# Substitutions in a nanobody against an AbrB/MazE/SpoVT family protein

The target was an AbrB/MazE/SpoVT family DNA-binding domain-containing protein from Chloroflexota.

Target sequence: MERAHQTISGDGLQIPLPLMQRYGLQPGAQVVLELGVEGIRVLPALAHRAKIESRALRHLLRHLGDAVTIEARQREDAWRVTVFASDSLRPIGELIYDLAGDFLEKPSTPLETMRRRAVEVMGDQ

Starting nanobody, numbered sequentially along the chain: QVKLEESGGGLVQAGGSLRLSCAASERAFRRADMAWFRQAPGAEREFVAVIMWVDLEPYYADSVKGRFTISRDNAKVTVYLQMNNLKREDTAVYFCAVIDSGPSGRRINFRIYWGQGTQVTVSS

The predicted pose of the binder on its target:
């Protein structure tokens, strides 16, 4: 755990840009403040995206090889996670989550279908 | 090259407990997700637990929920699996895994690095 000391001013807490950049935050980035009895956590606005990405990874771990690429996009009513085989740009399926982050099986591509497509993509040289 | 060293496996009676540890060789992995999988004889490798770097939120397979606890020590780049109330069905080789992720524009690439495994045997 890395620690830094900062002083609160009349304008509140200022976090130096070099510290923010070490966590992938650039000027103009949005953040979420989690306010709790034990303190305040500063999270990237992509925390919900990161949770979707983590859930998609967990879903994919059983049936894919040692590498997979995903792209999560938020839609008005759901998250759509497009899945790509390893170093291919060809999609092999989609995983759909509602806005609360719960998996929606019916609109999602079955794992066996993605597994079959992944083999076909890697074999198409 | 990624090196993962599992320890803590062994023989234990049903109802007993074990604690597995896995240390990663590189400090670069202190910001990676860390996981445990297991493989029983004649079965496919199955997910057991993962602890995410982003929010330190643990996720468990249904078969171990309530009995196993995953935790991590980021300074030591080490993940732990506390296994309580062990059952004969928990007998397997347990693998440590590090899930390295790299963003590329709107995409994320995941690579999984596996340890060599440690045997856990639960007897009656």
């Amino acid at each position: 755990m890395e620690r830094a000391h900062q002083t609160i001013s009349g304008d509140g807490l200022q976090i130096p840009l070099p510290l923010m950049q070490r966590y992938g935050l650039q000027p103009g980035a949005q953040v979420v403040l989690e306010l709790g009895v034990e303190g305040i956590r500063v999270l990237p606005a992509l925390a919900h995206r990161a949770k979707i990405e983590s859930r998609a990874l967990r879903h994919l771990l059983r049936h894919l090889g040692d590498a997979v690429t995903i792209e999560a996009r938020q839609r008005e009513d759901a998250w759509r996670v497009t899945v790509f085989a390893s170093d291919s740009l060809r999609p092999i399926g989609e995983l759909i989550y509602d806005l609360a982050g719960d998996f929606l099986e019916k609109p999602s591509t079955p794992l066996e279908t993605m597994r079959r497509r992944a083999v076909e993509v890697m074999g198409d040289q | 090259q990624v090196k993962l060293e599992e320890s803590g496996g062994g023989l234990v009676q049903a109802g007993g407990s074990l604690r597995l540890s896995c240390a990663a060789s590189e400090r670069a992995f202190r910001r990676a997700d860390m996981a445990w999988f297991r493989q029983a004889p004649g079965a496919e490798r199955e997910f057991v637990a993962v602890i995410m770097w982003v929010d330190l939120e643990p996720y468990y397979a249904d078969s171990v929920k309530g009995r196993f606890t995953i935790s991590r020590d980021n300074a030591k780049v080490t993940v732990y699996l506390q296994m309580n109330n062990l059952k004969r069905e928990d007998t397997a080789v347990y693998f440590c895994a590090v899930i390295d992720s790299g963003p590329s524009g709107r995409r994320i690439n995941f690579r999984i690095y596996w340890g060599q495994g440690t045997q856990v045997t639960v007897s009656s």

All structures and effects on binding described here came from computational prediction, not laboratory measurement.

## Y59K

The Y59K mutant was predicted to underperform the reference, at this point the starting nanobody. Tyr59 in CDR2 had only grazed the target's Arg58, and with lysine there no reliable pose emerged. A positive charge beside that arginine may have been unfavorable.

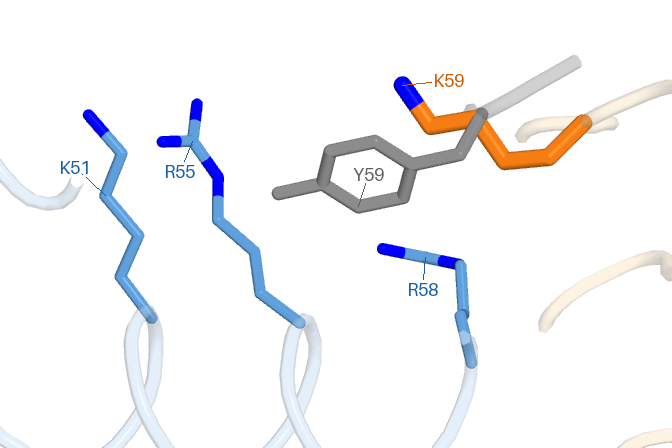
Y59K near target Lys51, Arg55 and Arg58, with the old side chain gray, the new one orange and target residues blue. Only one of the repeated predictions is pictured each time, with dashes for its possible hydrogen bonds; the text goes by what most predictions agree on, which may be fewer bonds.

## R106H and R107P

Introduced into the reference, R106H and R107P produced a predicted loss in binding. Both CDR3 arginines had packed against the target's Glu71, and Arg107 had also formed a salt bridge with it and lain against Thr69 and Phe84. The mutant could not be placed with confidence. Losing the bridge was a plausible cause, though neither substitution was tested alone.

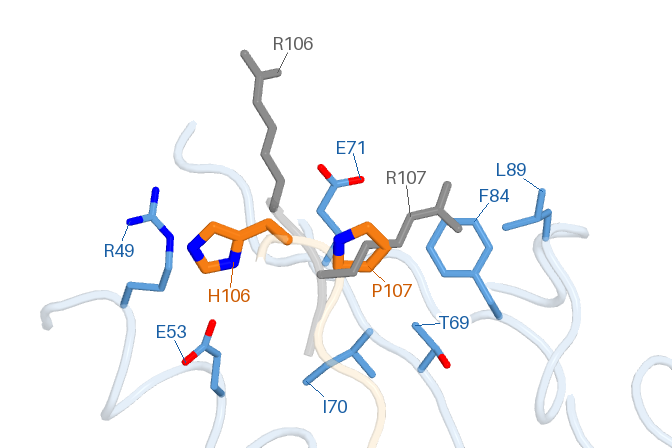
R106H and R107P near target Thr69, Glu71 and Phe84.

## R31L and R106V

The modelled outcome of R31L with R106V was a loss. Arg31 in CDR1 had made no steady contact, while Arg106 had rested on the target's Glu71, close to the like-charged Arg73. The pose became uncertain, so any relief of repulsion apparently failed to offset the cost of the pair.

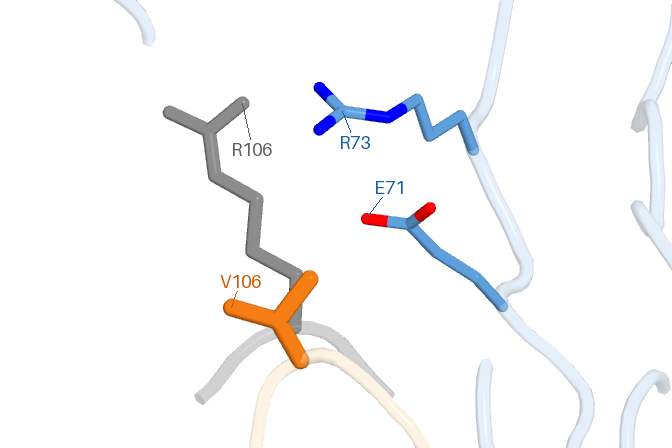
R106V near target Glu71 and Arg73.

## I108F

With I108F, predicted binding deteriorated sharply. Ile108 in CDR3 had packed against the target's Glu53 and formed a backbone hydrogen bond with Ile70. The mutant had no dependable pose, suggesting that a bulky ring suited this spot less well than a compact, branched side chain.

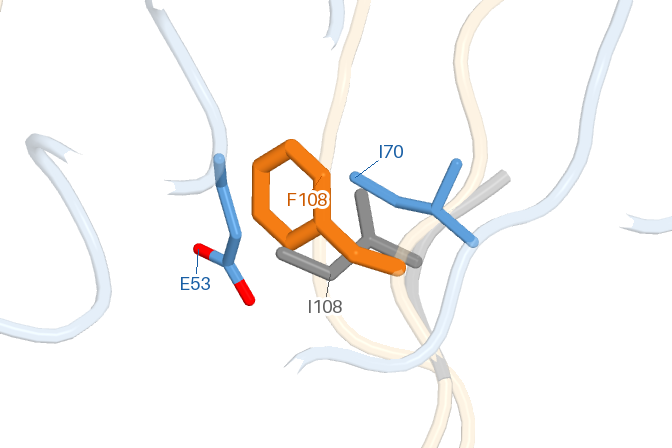
I108F near target Glu53 and Ile70.

## F110H and I112R

Engineered into the reference, F110H and I112R greatly loosened predicted binding. In CDR3, Phe110 had packed against the target's Leu57, Val68 and Ile70, and Ile112 against Leu61; their backbones had bonded to Val68 and Asp66, respectively. No convincing complex remained. More polar side chains probably suited this hydrophobic patch poorly, although their separate effects were unknown.

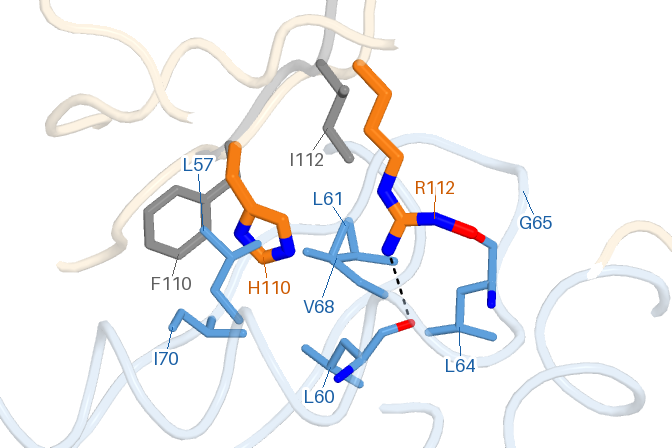
F110H and I112R near target Leu57, Leu61, Val68 and Ile70.

## Y59F and I108P

The mutant carrying Y59F and I108P was predicted to fall far short of the reference, and its pose was unresolved. Y59F removed only a hydroxyl from a residue that brushed the target's Arg58. Proline lacks an amide hydrogen, so I108P seemed the likelier culprit, as it could have disrupted backbone pairing with the target's Ile70.

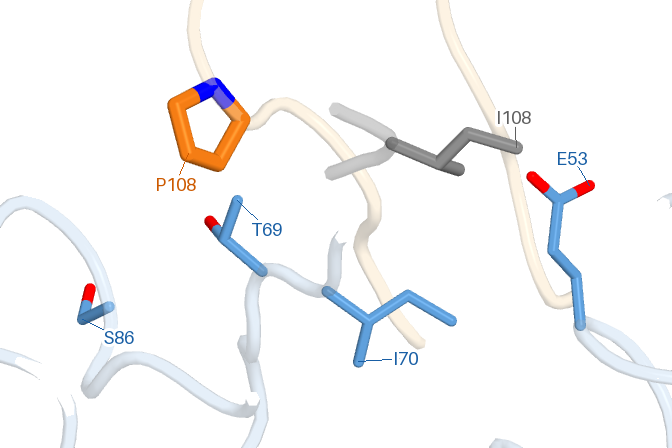
I108P laid onto the earlier design's pose, near target Glu53, Thr69 and Ile70.

## P103R

Introduced into the reference, P103R produced a predicted gain in binding. Pro103 in CDR3 had made no lasting contact, whereas arginine formed a salt bridge with Glu53 on the target's helix. Its length and charge presumably let it reach an acid that proline could not use. This mutant became the reference.

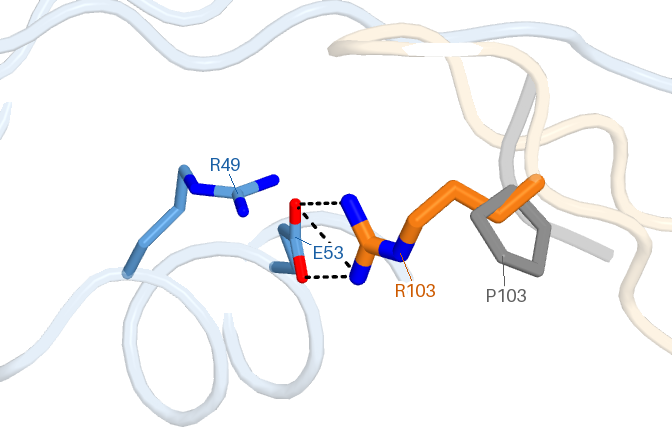
P103R near target Arg49 and Glu53.

## G105Y and N109Y

The computed outcome of G105Y with N109Y was weaker engagement. Neither glycine nor tyrosine at CDR3 position 105 touched the target consistently. At 109, asparagine's hydrogen bond to the target's Thr69 gave way to tyrosine packing on Ala67. That may have been a poor trade, or the loop may have missed glycine's flexibility.

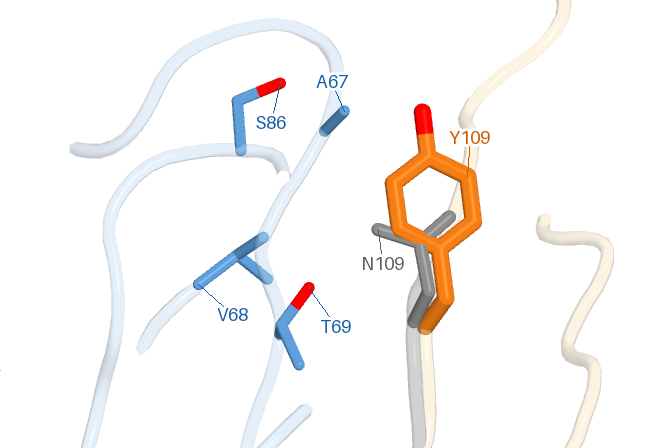
N109Y near target Ala67, Thr69 and Ser86.

## N109R and I112P

With N109R and I112P, predicted binding improved. Arg109 exchanged the hydrogen bond to the target's Thr69 for one to Ser86 and a salt bridge with Asp87. Pro112 gave up isoleucine's backbone bond to the target's Asp66 but still packed there and against Leu64. Elsewhere in the nanobody, Arg111 settled against Ala67 and Trp114 lost its hydrogen bond to Asp66. New polar contacts and a stiffer loop could both have helped, and both substitutions entered the reference.

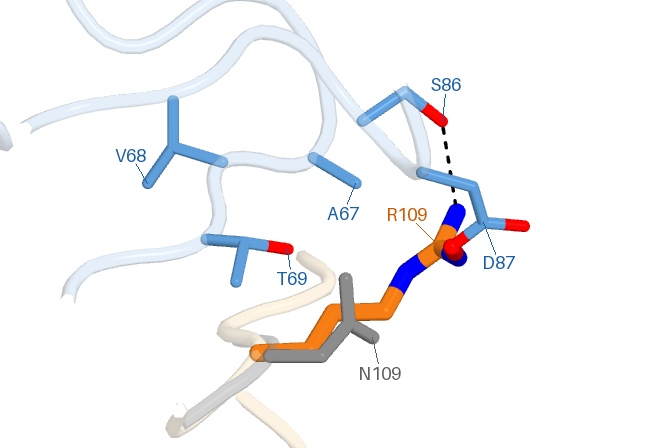
N109R near target Thr69, Ser86 and Asp87.

## R107K and I108F

Together, R107K and I108F loosened modelled binding. Lys107 still lay against the target's Thr69 and Glu71 but lost the salt bridge and the packing on Phe84, suggesting that charge alone could not replace arginine's broad guanidinium group. Arg109 also lost its bond to the target's Ser86. Phe108 kept isoleucine's contacts this time, though its earlier result left it under suspicion.

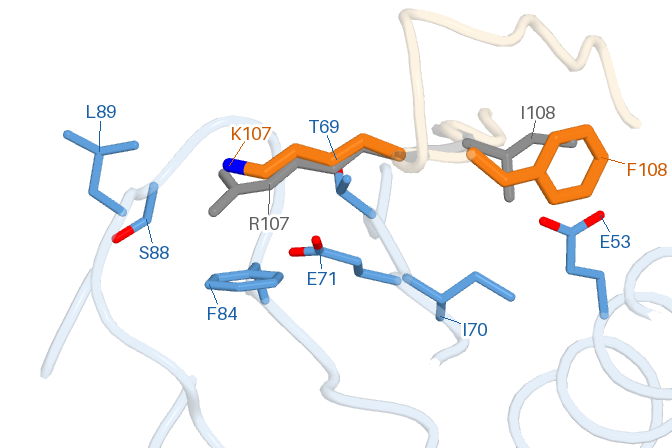
R107K and I108F near target Glu53, Ile70, Glu71 and Phe84.

## Y59G and R109P

The mutant with Y59G and R109P was predicted to underperform the reference by a wide margin. Tyr59 had by now packed against the target's Arg58, and Arg109 had engaged Ser86 and Asp87. With both side chains replaced, no trustworthy pose was found. Proline may also have distorted the stretch of CDR3 that paired with the target's strand.

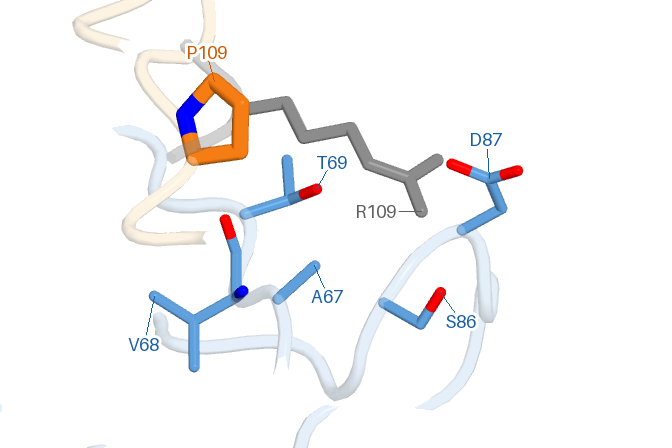
R109P laid onto the earlier design's pose, near target Thr69, Ser86 and Asp87.

## M52F and P112I

Introduced into the reference, M52F and P112I lowered predicted binding. Met52 in CDR2 had spanned the target's Ser54, Leu57 and Arg58, and the more rigid phenylalanine lost Ser54. Ile112 restored the backbone bond to the target's Asp66 but no longer packed against that residue, while Arg106 gained packing on Arg73. The recovered bond was apparently insufficient to compensate.

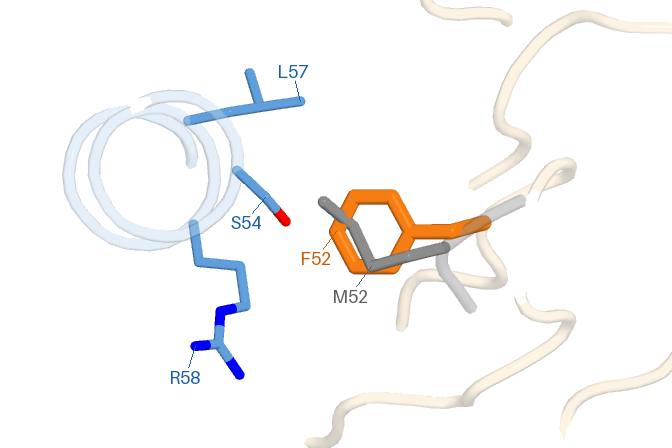
M52F near target Ser54, Leu57 and Arg58.

## I108V

The predicted outcome of I108V was essentially no change. Valine kept the backbone bond to the target's Ile70 but lost side-chain packing on Glu53 and Ile70, suggesting that this packing contributed little. The reference retained isoleucine.

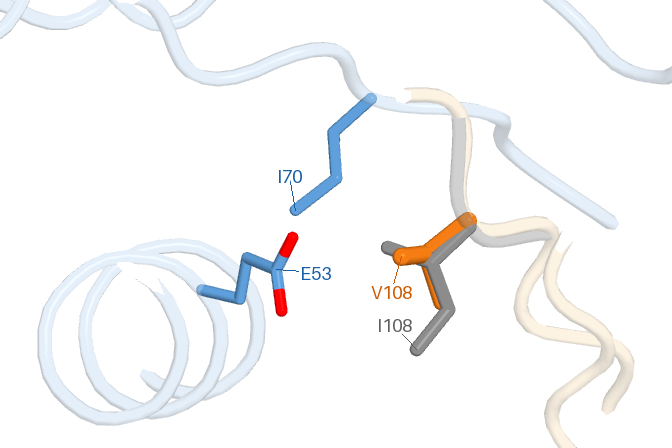
I108V near target Glu53 and Ile70.

## V54L

With V54L, predicted binding stayed about the same. Val54 in CDR2 had skimmed the target's Ser54, and the longer leucine reached Ala50, while Pro112 lost contact with the target's Leu64. These shifts may have been minor or offsetting, and the substitution was not kept.

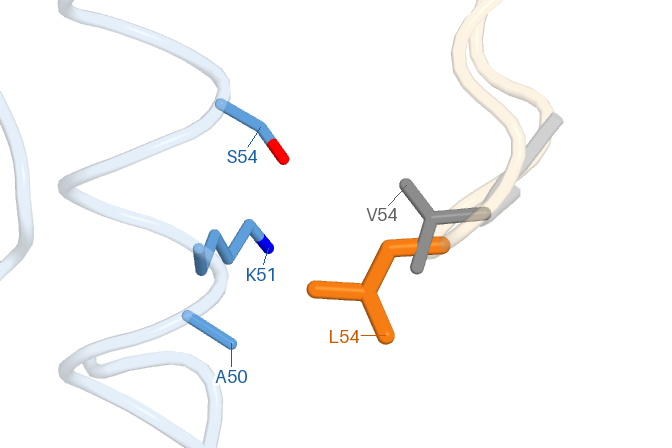
V54L near target Ala50, Lys51 and Ser54.

## D33A and R111Q

Engineered into the reference, D33A and R111Q tightened predicted binding. At CDR1 position 33, aspartate and alanine alike made only glancing contact with the target's Leu57, and Gln111 in CDR3 touched Ala67 less than arginine had. The contacts did not explain the gain, though removing a charge near a hydrophobic surface might have helped. Both substitutions were carried forward.

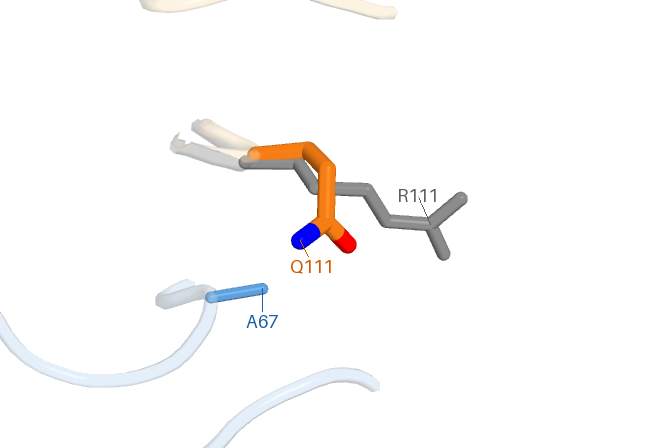
R111Q near target Ala67.

## I108Y and P112R

The mutant with I108Y and P112R was predicted to underperform the reference. Tyr108 kept the backbone bond to the target's Ile70 and the packing on Glu53, but no longer packed on Ile70. Arg112 gave up proline's packing on the target's Leu64 and Ala67, while gaining hydrogen bonds to the backbones of Leu61, Leu64 and Asp66 and a salt bridge with Asp66. Additional polar contacts thus did not guarantee a better prediction, perhaps because of the cost of desolvation or the bulk at 108.

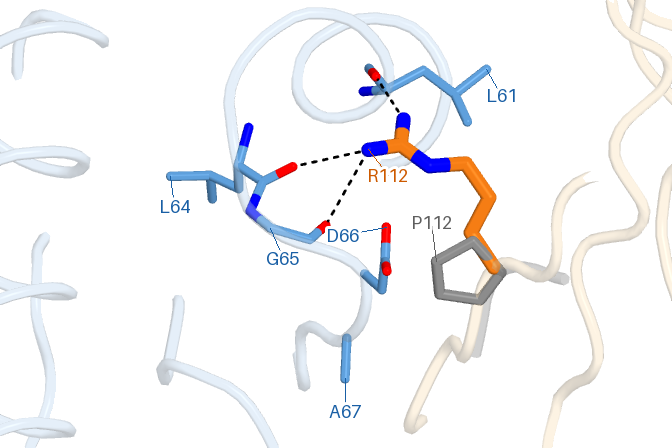
P112R near target Leu61, Leu64, Asp66 and Ala67.

## What the predictions favored

The best design carried D33A, P103R, N109R, R111Q and I112P. It was predicted to bind far better than the starting nanobody, with moderate confidence in the interface.

Final sequence: QVKLEESGGGLVQAGGSLRLSCAASERAFRRAAMAWFRQAPGAEREFVAVIMWVDLEPYYADSVKGRFTISRDNAKVTVYLQMNNLKREDTAVYFCAVIDSGRSGRRIRFQPYWGQGTQVTVSS

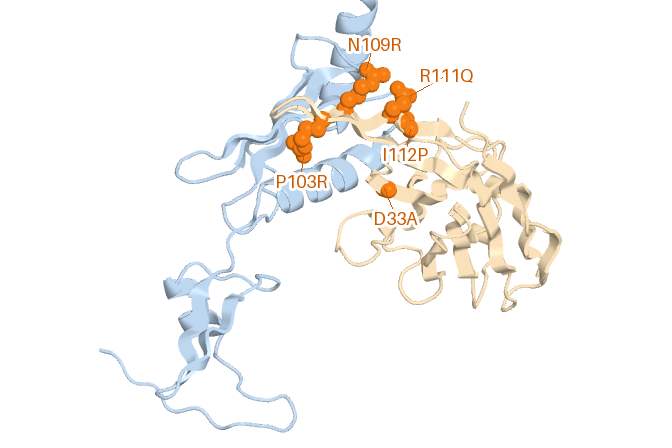
The final complex, with the target pale blue, the nanobody pale orange and side chains that differ from the start as orange spheres.

The predictions favored a CDR3 paired with the target's strand, through backbone bonds from Ile108 to Ile70 and from Phe110 to Val68. Hydrophobic nanobody residues covered the neighboring helix: Met52, Ile99 and Phe110 met Leu57, while Phe37, Phe47, Val50 and Ile99 met Leu61. Tyr59 packed on the target's Arg58, and Pro112 on the loop around Asp66.

Around this core, the predictions favored arginine at nanobody positions 103, 107 and 109, facing the target's Glu53, Glu71 and Ser86, respectively. Framework Glu44 added a salt bridge with the target's Arg115. Position 108 suited a compact, branched side chain, either isoleucine or valine.

The features to avoid were lysine at 59 and an aromatic ring at 108. On the weaker evidence of paired substitutions, the predictions also disfavored proline at 107 to 109, histidine at 110, arginine at 112, and replacing Arg106 or Arg107.